# A nanobody against an RT0821/Lpp0805 family surface protein

An arginine projects from a strand of our target, an RT0821/Lpp0805 family surface protein from Cupriavidus, offering a charged tip to pair with and a long stem to lean against. All structures and binding effects here come from computation, and none has been measured.

Target sequence: MNKAEKDELLRAINTLLDNGKDRTAAPWNYPAKGSRKEIKGTLTPLKTKTDQGQSCRQLNVRLQRAQQSGNWTGWFCKQSDGRWLSRSVSRD

Starting nanobody: QVQLQESGGGLVQPGGSLRLSCAASGSSFSRYTMGWYRQDPGKGRELVALITSTGDAMYAGSVKGRFTISRDNAKNTVYLEMSSLKPEDTAVYYCNAEVYSDDGSLKHFWGQGTQVTVSS

Predicted starting complex, target first:
């Protein structure tokens, strides 16, 4: 993914982590531009917990461009400035 | 486990219409994101449409405005209504269910596929 694509994805992730329900997939796409084919997929919060005093959410990111697909599952924790940053979270 | 059975494929002329159906097993259907993919020989599967558990749909740009995905949770069935069909839509179409494990890993379950051929 190029910088513009990553920036739009990160903006969508931050909005979703503020507003989305656990176990509810949100569609996300980035349109085709020039020779770059569109990206299609879902962003899905899975779990929400407090860790080290921060609100943290587990997120799955599932994307496809043409026949290339990938997914990642990880944790984001809300910072004092309101941004969500990726980090590891302790197990229950 | 999820078992998926597609139906409704066939041969149709350009400009024609088809309705694909996918029946799913099990009581958790309403929680899954369901999708339709298509595959040309020698290529990977490509997402055509998906529909979330809350009914939000997303489409590939090449089919937007021509295809409609829908779900009937009472019948454990997902549909793909295809109209204004083009020869480029010729492919094997696969139904897909997305299921999350407790650790957050994503599993895909697939049907056997149904052939759609658009030819004059």
């Amino acid at each position: 993914m190029n910088k513009a694509e990553k920036d739009e994805l990160l903006r969508a992730i931050n909005t979703l982590l503020d507003n989305g329900k656990d176990r509810t997939a949100a569609p996300w796409n980035y349109p085709a531009k020039g020779s770059r084919k569109e990206i299609k997929g879902t962003l899905t919060p899975l779990k929400t917990k407090t860790d080290q005093g921060q609100s943290c959410r587990q997120l799955n990111v599932r994307l496809q461009r043409a026949q290339q697909s990938g997914n990642w599952t990880g944790w984001f924790c809300k910072q004092s400035d309101g941004r969500w940053l990726s980090r590891s979270v302790s197990r229950d | 486990q999820v078992q998926l059975q597609e139906s409704g494929g066939g041969l149709v002329q350009p400009g024609g219409s088809l309705r694909l159906s996918c029946a799913a097993s099990g009581s958790s259907f309403s929680r899954y994101t369901m999708g339709w993919y298509r595959q040309d020989p020698g290529k990977g599967r490509e997402l055509v449409a998906l529909i979330t558990s809350t009914g939000d749909a997303m489409y590939a740009g090449s089919v937007k405005g021509r295809f409609t995905i829908s779900r009937d949770n009472a019948k454990n069935t997902v549909y793909l209504e295809m109209s204004s069909l083009k020869p480029e839509d010729t492919a094997v179409y696969y139904c897909n269910a997305e299921v999350y494990s407790d650790d957050g890993s994503l599993k895909h379950f697939w049907g056997q596929g149904t052939q759609v051929t658009v030819s004059s």

Numbering runs sequentially along each chain, without an antibody scheme. Residues are the binder's unless marked as the target's, and each mutant is compared with the parent sequence, the best design so far.

That arginine, target Arg62, starts in a salt bridge with Glu98 of the CDR3 loop. CDR2 covers target Pro27, while the framework meets target Glu38, Lys40 and Gln64.

## CDR3 and the flank of CDR2

Q: Tyr100 rests on target Leu46, while Asp102 has no lasting contact. Does mutating tyrosine 100 to histidine and aspartate 102 to leucine leave binding intact?

A: No, predicted binding is badly impaired, and no reliable pose emerges. Histidine may cover the target's leucine poorly, though the lost charge could also matter.

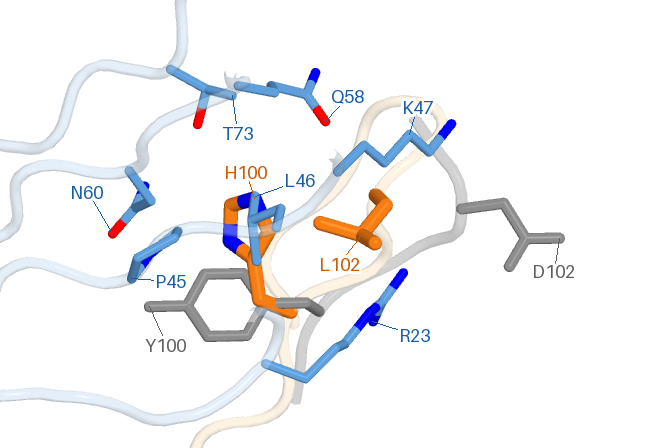
Tyrosine 100 to histidine and aspartate 102 to leucine, overlaid on the parent's pose, with old side chains gray, new ones orange, and target residues including Arg23 and Leu46 blue. In every panel, a dashed line is a polar contact in that particular model; the text counts only contacts that most of the models share.

Q: What happens with tyrosine 100 to phenylalanine, again at target Leu46, plus aspartate 103 to lysine, at a position with no steady partner?

A: Binding likely drops steeply, and placement becomes uncertain. Phenylalanine preserves the ring, so reversing a charge near an arginine-bearing surface is a plausible cause.

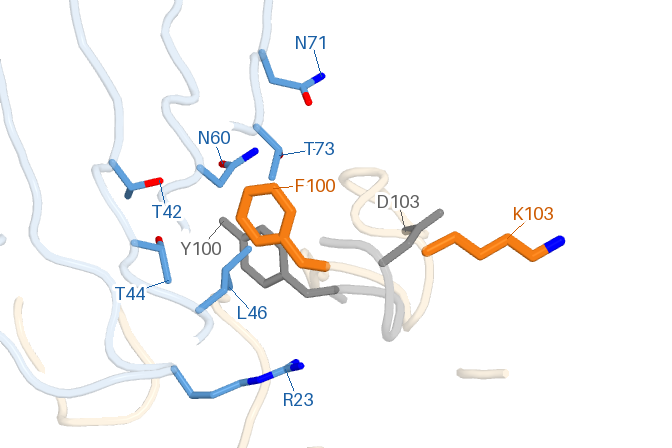
Tyrosine 100 to phenylalanine and aspartate 103 to lysine, overlaid near target Arg23 and Leu46.

Q: Gly104 grazes target Leu46, and Leu106 grazes target Asn60. Do glycine 104 to aspartate and leucine 106 to threonine weaken or strengthen the grip?

A: They greatly weaken the predicted grip, leaving no dependable pose. Such faint contacts hardly explain it, although glycine may permit a turn the loop needs.

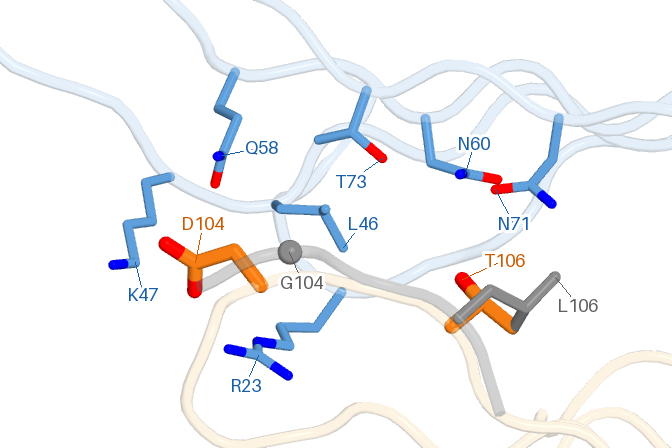
Glycine 104 to aspartate and leucine 106 to threonine, overlaid near target Leu46 and Asn60.

Q: Take tyrosine 59 to isoleucine, aspartate 102 to serine and leucine 106 to aspartate. Only the leucine has a contact, brushing target Asn60. Where does this mutant land?

A: Far below the parent sequence in predicted binding, with its position unresolved. Moving a negative charge to a hydrophobic position may unsettle CDR3.

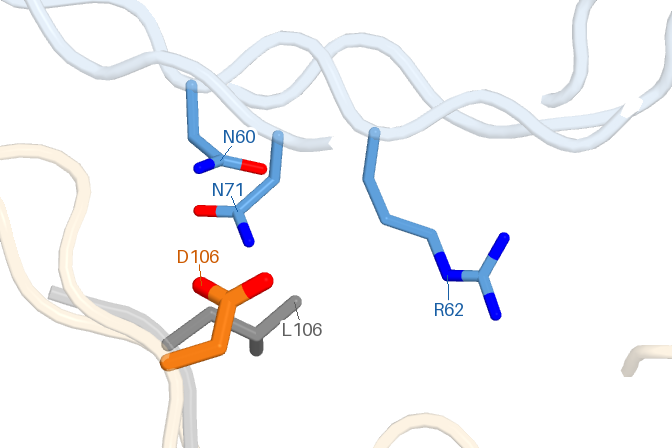
Leucine 106 to aspartate, overlaid near target Asn60, Arg62 and Asn71.

Q: Alanine 57 to threonine and serine 101 to aspartate, both at positions without stable target contacts: keep or toss?

A: Keep; predicted binding improves, and both enter the parent sequence. Thr57 just reaches target Pro27, and Asp101 has no steady partner, so these contacts explain little. Added negative charge may suit the target's basic residues.

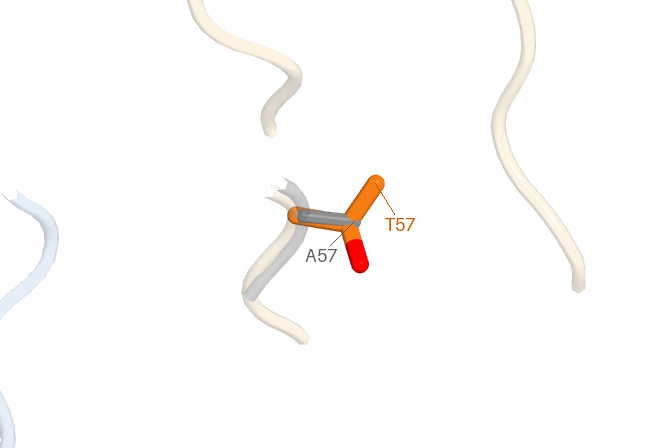
Alanine 57 to threonine, with no target residue near enough to draw.

Q: Tyr59 now skims target Glu38 and Lys40, and Asp102 has a backbone hydrogen bond with target Lys47. Does binding survive tyrosine 59 to tryptophan and aspartate 102 to methionine?

A: It is predicted to suffer severely, with no convincing pose. Either the bulkier ring or the missing acid could be responsible.

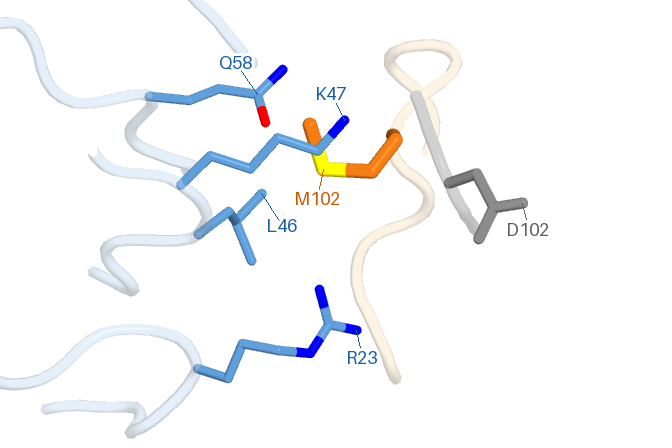
Aspartate 102 to methionine, overlaid near target Arg23 and Lys47.

## Across the target's strands

Q: Leu50 lies against target Thr42, Gly104 has a backbone hydrogen bond with target Thr73, and Leu106 meets target Arg62 and Asn71. What happens with leucine 50 to threonine, glycine 104 to asparagine and leucine 106 to tyrosine?

A: Binding likely falls sharply, and the binder cannot be placed reliably. Altered packing and a less flexible loop are both candidate causes.

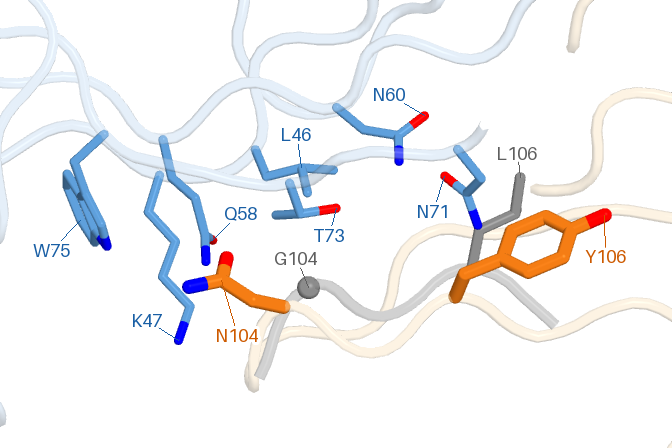
Glycine 104 to asparagine and leucine 106 to tyrosine, overlaid near target Asn71 and Thr73.

Q: Glu98 pairs with target Arg62, and Asp103 has a backbone hydrogen bond with target Gln58. Would you expect glutamate 98 to tryptophan and aspartate 103 to threonine to loosen or tighten the grip?

A: The modelled grip loosens greatly, without a clear pose. Tryptophan cannot replace the salt bridge, a likely cost, though two acids disappear together.

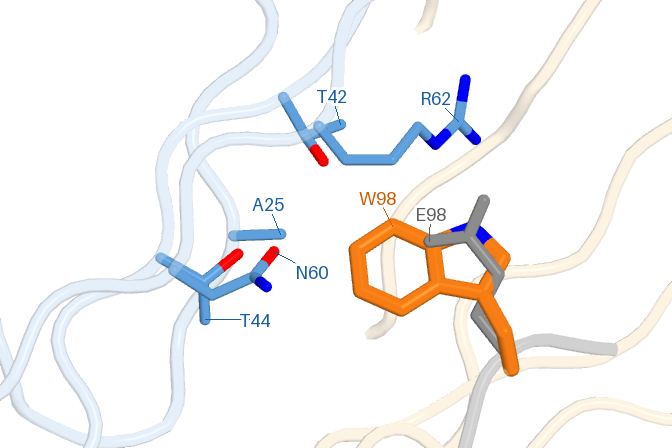
Glutamate 98 to tryptophan, overlaid near target Thr44 and Arg62.

Q: Val99 has no regular partner, while Tyr100 lies on target Thr44, Leu46 and Asn60, hydrogen bonding to the two polar ones. Where does valine 99 to arginine with tyrosine 100 to phenylalanine land?

A: Above the parent sequence in predicted binding, so both carry forward. Phe100 keeps the packing without the hydrogen bonds, suggesting that the ring matters more than the hydroxyl. Arg99 finds no steady contact. Elsewhere, Asp102 gains a salt bridge with target Arg23, Tyr37 loses a hydrogen bond to target Arg62, and Leu50 leaves target Thr42. Either mutation could drive this rearrangement.

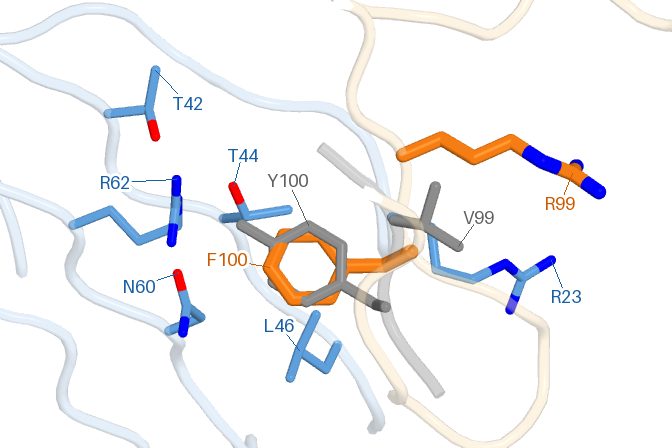
Valine 99 to arginine and tyrosine 100 to phenylalanine, with target Thr44, Leu46 and Asn60.

## The proline patch and the arginines

Q: Asp56 sits against target Pro27, and Leu106 against target Arg62. Aspartate 56 to leucine with leucine 106 to valine: keep or toss?

A: Toss; computed binding is far worse, and the pose is uncertain. Valine may fall short of the arginine's stem, or the loss of another acid may hurt.

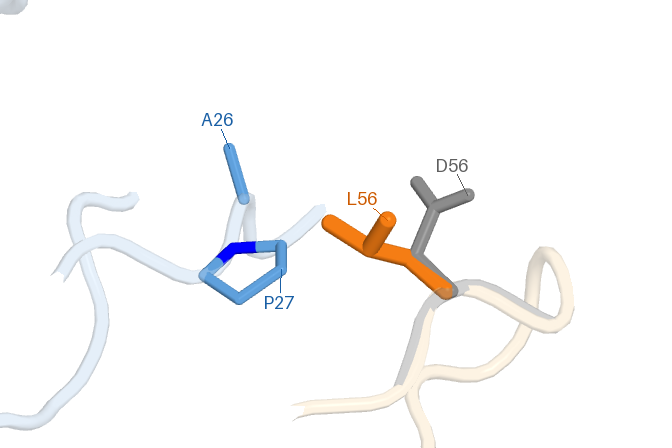
Aspartate 56 to leucine, overlaid near target Ala26 and Pro27.

Q: Thr33 brushes target Ala25, Asp102 pairs with target Arg23, and Leu106 leans on target Arg62. Do threonine 33 to isoleucine, aspartate 102 to tyrosine and leucine 106 to tryptophan leave binding intact?

A: No, the predicted loss is large, and no trustworthy pose remains. Tyrosine cannot supply the salt bridge, and two big rings may crowd the loop.

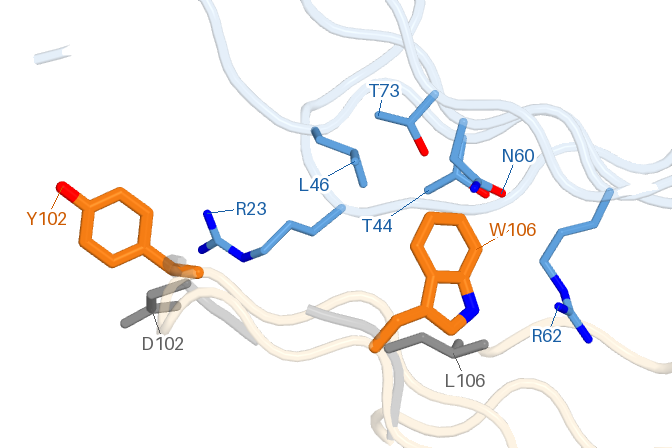
Aspartate 102 to tyrosine and leucine 106 to tryptophan, overlaid near target Arg23 and Arg62.

Q: Thr52 contacts target Ala25 and Pro27, while Met58 spans target Pro27, Asn29, Lys40 and Gly41. What follows from threonine 52 to methionine and methionine 58 to serine?

A: Binding likely plunges, with no settled placement. Serine is probably too short to span that patch, and Met52 may crowd it.

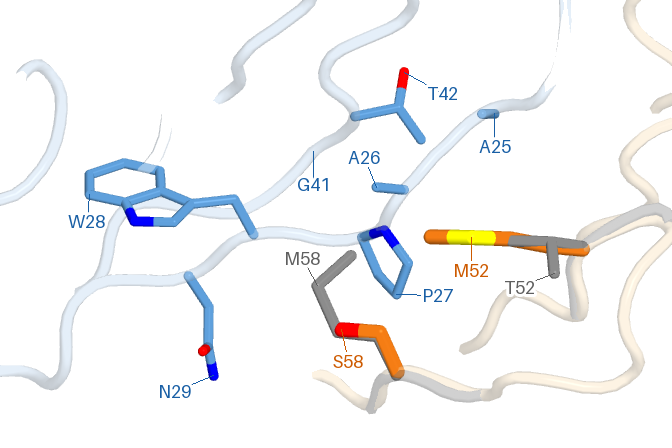
Threonine 52 to methionine and methionine 58 to serine, overlaid near target Pro27 and Asn29.

Q: Thr57 grazes target Pro27, Phe100 covers target Thr44, Leu46 and Asn60, and Leu106 meets target Arg62. Do threonine 57 to isoleucine, phenylalanine 100 to alanine and leucine 106 to phenylalanine weaken or strengthen the grip?

A: They weaken the predicted grip greatly. Ile57 has no steady contact, and Ala100 only skims target Arg23 and Leu46. Phe106 settles on target Thr44 and Arg62, apparently without making up for the ring lost at 100.

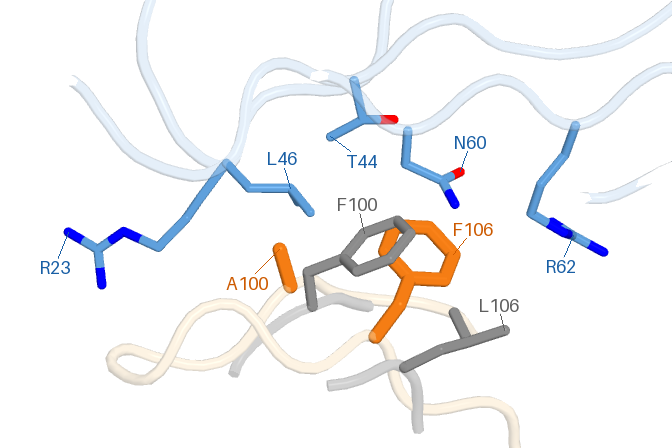
Phenylalanine 100 to alanine and leucine 106 to phenylalanine, with target Thr44, Leu46 and Arg62.

Q: Return to Thr52 and Met58, both against target Pro27. Where does threonine 52 to methionine land when paired with methionine 58 to leucine?

A: Far below the parent sequence, by prediction, and without a reliable pose. Branched leucine may fit worse than flexible methionine, but Met52 alone could explain both mutants that contain it.

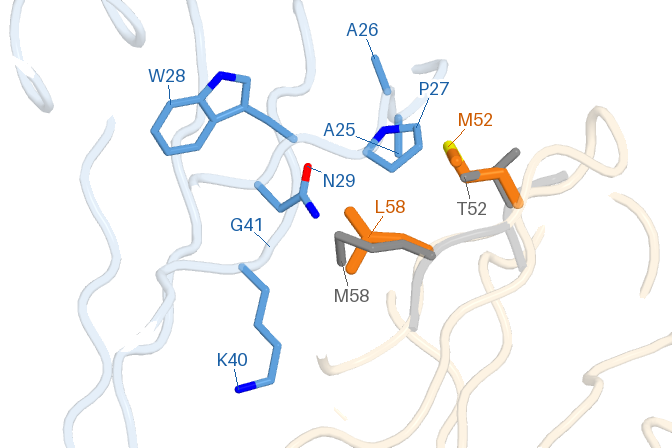
Threonine 52 to methionine and methionine 58 to leucine, overlaid near target Pro27 and Lys40.

Q: Phenylalanine 100 to tryptophan enlarges the ring on target Thr44, Leu46 and Asn60, and leucine 106 to glutamine makes the side chain on target Arg62 polar. Keep or toss?

A: Toss; predicted binding worsens. Trp100 retains the packing and adds target Arg23, and Lys43 now meets target Gln67. Gln106, however, only brushes target Arg62 and Asn71, a loss that may outweigh those gains.

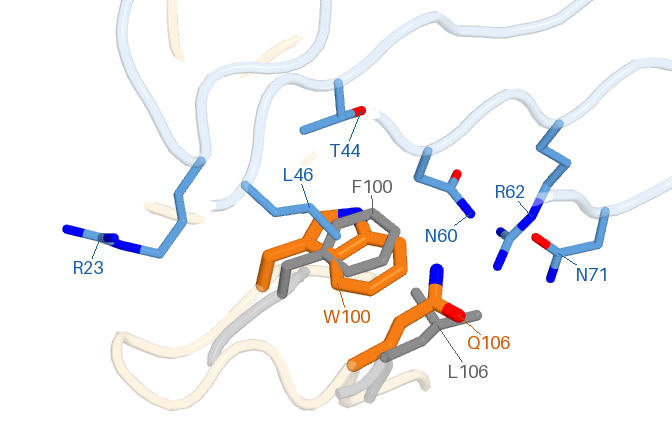
Phenylalanine 100 to tryptophan and leucine 106 to glutamine, with target Arg23, Leu46 and Arg62.

## Both sides of the CDR3 loop

Q: Ser105, Lys107 and His108 currently lack lasting target contacts. Do serine 105 to threonine, lysine 107 to leucine and histidine 108 to glutamine leave binding intact?

A: Yes, and they are predicted to improve it, so all three join the parent sequence. Only Gln108 touches the target, lightly, at Arg62. That explains little, though shedding a positive charge may help against this basic surface.

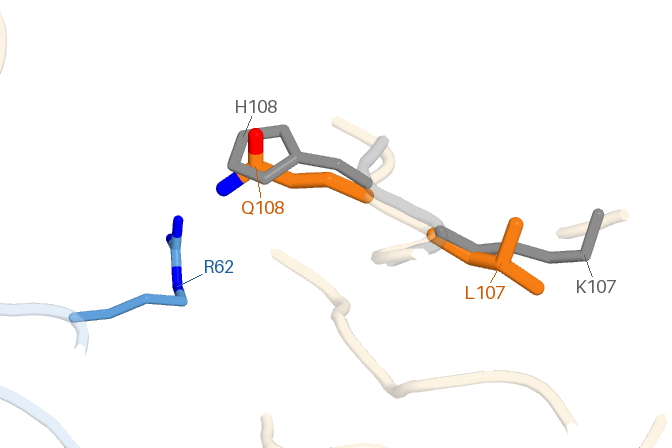
Lysine 107 to leucine and histidine 108 to glutamine, with target Arg62.

Q: Asp101 grazes target Arg23, Asp102 forms a salt bridge with it, and Leu106 rests on target Arg62. What happens with aspartate 101 to methionine, aspartate 102 to glutamate and leucine 106 to aspartate?

A: Binding likely goes far down, with no clear pose. Net charge is unchanged, which suggests that the placement of the acids, or the leucine's packing, matters too.

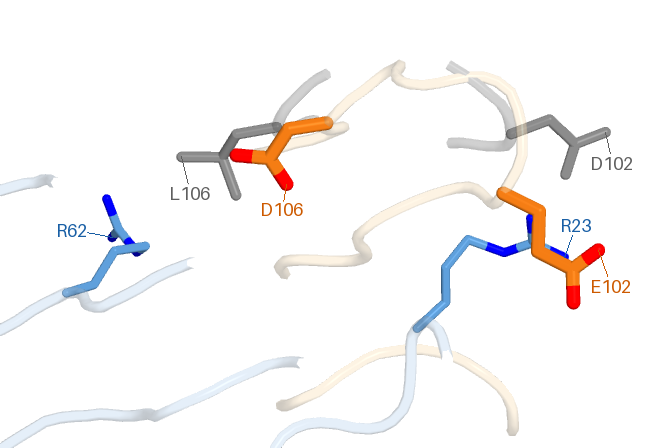
Aspartate 102 to glutamate and leucine 106 to aspartate, overlaid near target Arg23 and Arg62.

Q: Met58 covers the patch around target Pro27, and Phe100 the patch around target Leu46. Would methionine 58 to glutamine and phenylalanine 100 to glutamate weaken or strengthen the grip?

A: The computed grip is much weaker, and placement is unreliable. Polar replacements probably sacrifice hydrophobic packing at one or both patches.

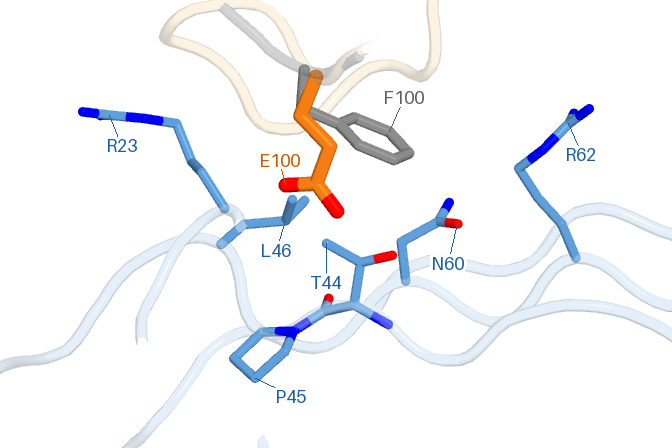
Phenylalanine 100 to glutamate, overlaid near target Thr44, Leu46 and Asn60.

Q: Phenylalanine 100 to tyrosine and aspartate 101 to serine restore two starting residues, altering the ring on target Leu46 and the acid skimming target Arg23. Where does this mutant land?

A: Below the parent sequence in predicted binding. Tyr100 lies on target Arg23, Thr44, Leu46 and Asn60, hydrogen bonding to the last, while Ser101 still brushes target Arg23. The bond may not repay the cost of stripping water from the hydroxyl, or the acid may be missed.

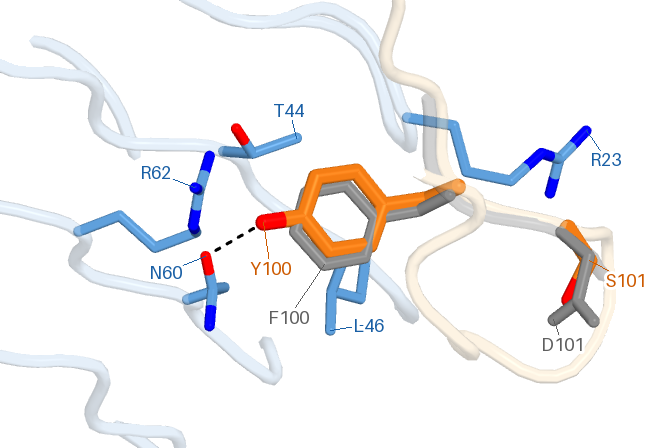
Phenylalanine 100 to tyrosine and aspartate 101 to serine, with target Arg23, Leu46 and Asn60.

## The whole interface

The best design overall: QVQLQESGGGLVQPGGSLRLSCAASGSSFSRYTMGWYRQDPGKGRELVALITSTGDTMYAGSVKGRFTISRDNAKNTVYLEMSSLKPEDTAVYYCNAERFDDDGTLLQFWGQGTQVTVSS

It carries alanine 57 to threonine, valine 99 to arginine, tyrosine 100 to phenylalanine, serine 101 to aspartate, serine 105 to threonine, lysine 107 to leucine and histidine 108 to glutamine. Its predicted binding is far better than the starting nanobody's, and its interface is modelled with confidence.

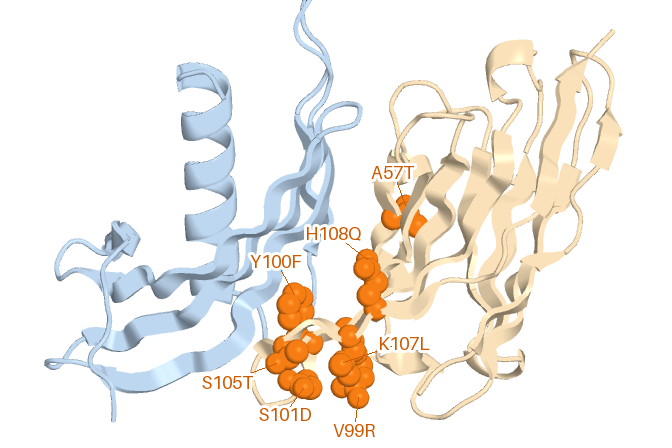
The final complex, with the target pale blue, the binder pale orange and the mutated side chains as orange spheres.

What does this target want? Every mutant combines mutations, so preferences at single positions remain inferences. In CDR3, the predictions favor acids facing the arginines: Glu98 for target Arg62 and Asp102 for target Arg23. They also favor a plain aromatic ring, Phe100, over target Thr44, Leu46 and Asn60, and a medium aliphatic side chain, Leu106, against target Arg62.

In CDR2, they favor compact Thr52 and Asp56 beside target Pro27, with flexible, hydrophobic Met58 reaching across to target Lys40. The framework contacts are untested by mutation. Gly44 has a backbone hydrogen bond with target Gln67, as do Arg45 and Leu47 with target Gln64, and Gly61 with target Glu38. Target Lys40 pairs with Glu46 and rests against Leu47 and Ala60.

The predictions argue against removing the interface acids, placing a small or charged residue at 100, or replacing Gly104, Leu106 or the Thr52 and Met58 pair. They favor preserving these features while varying neighbors that have little direct contact with the target.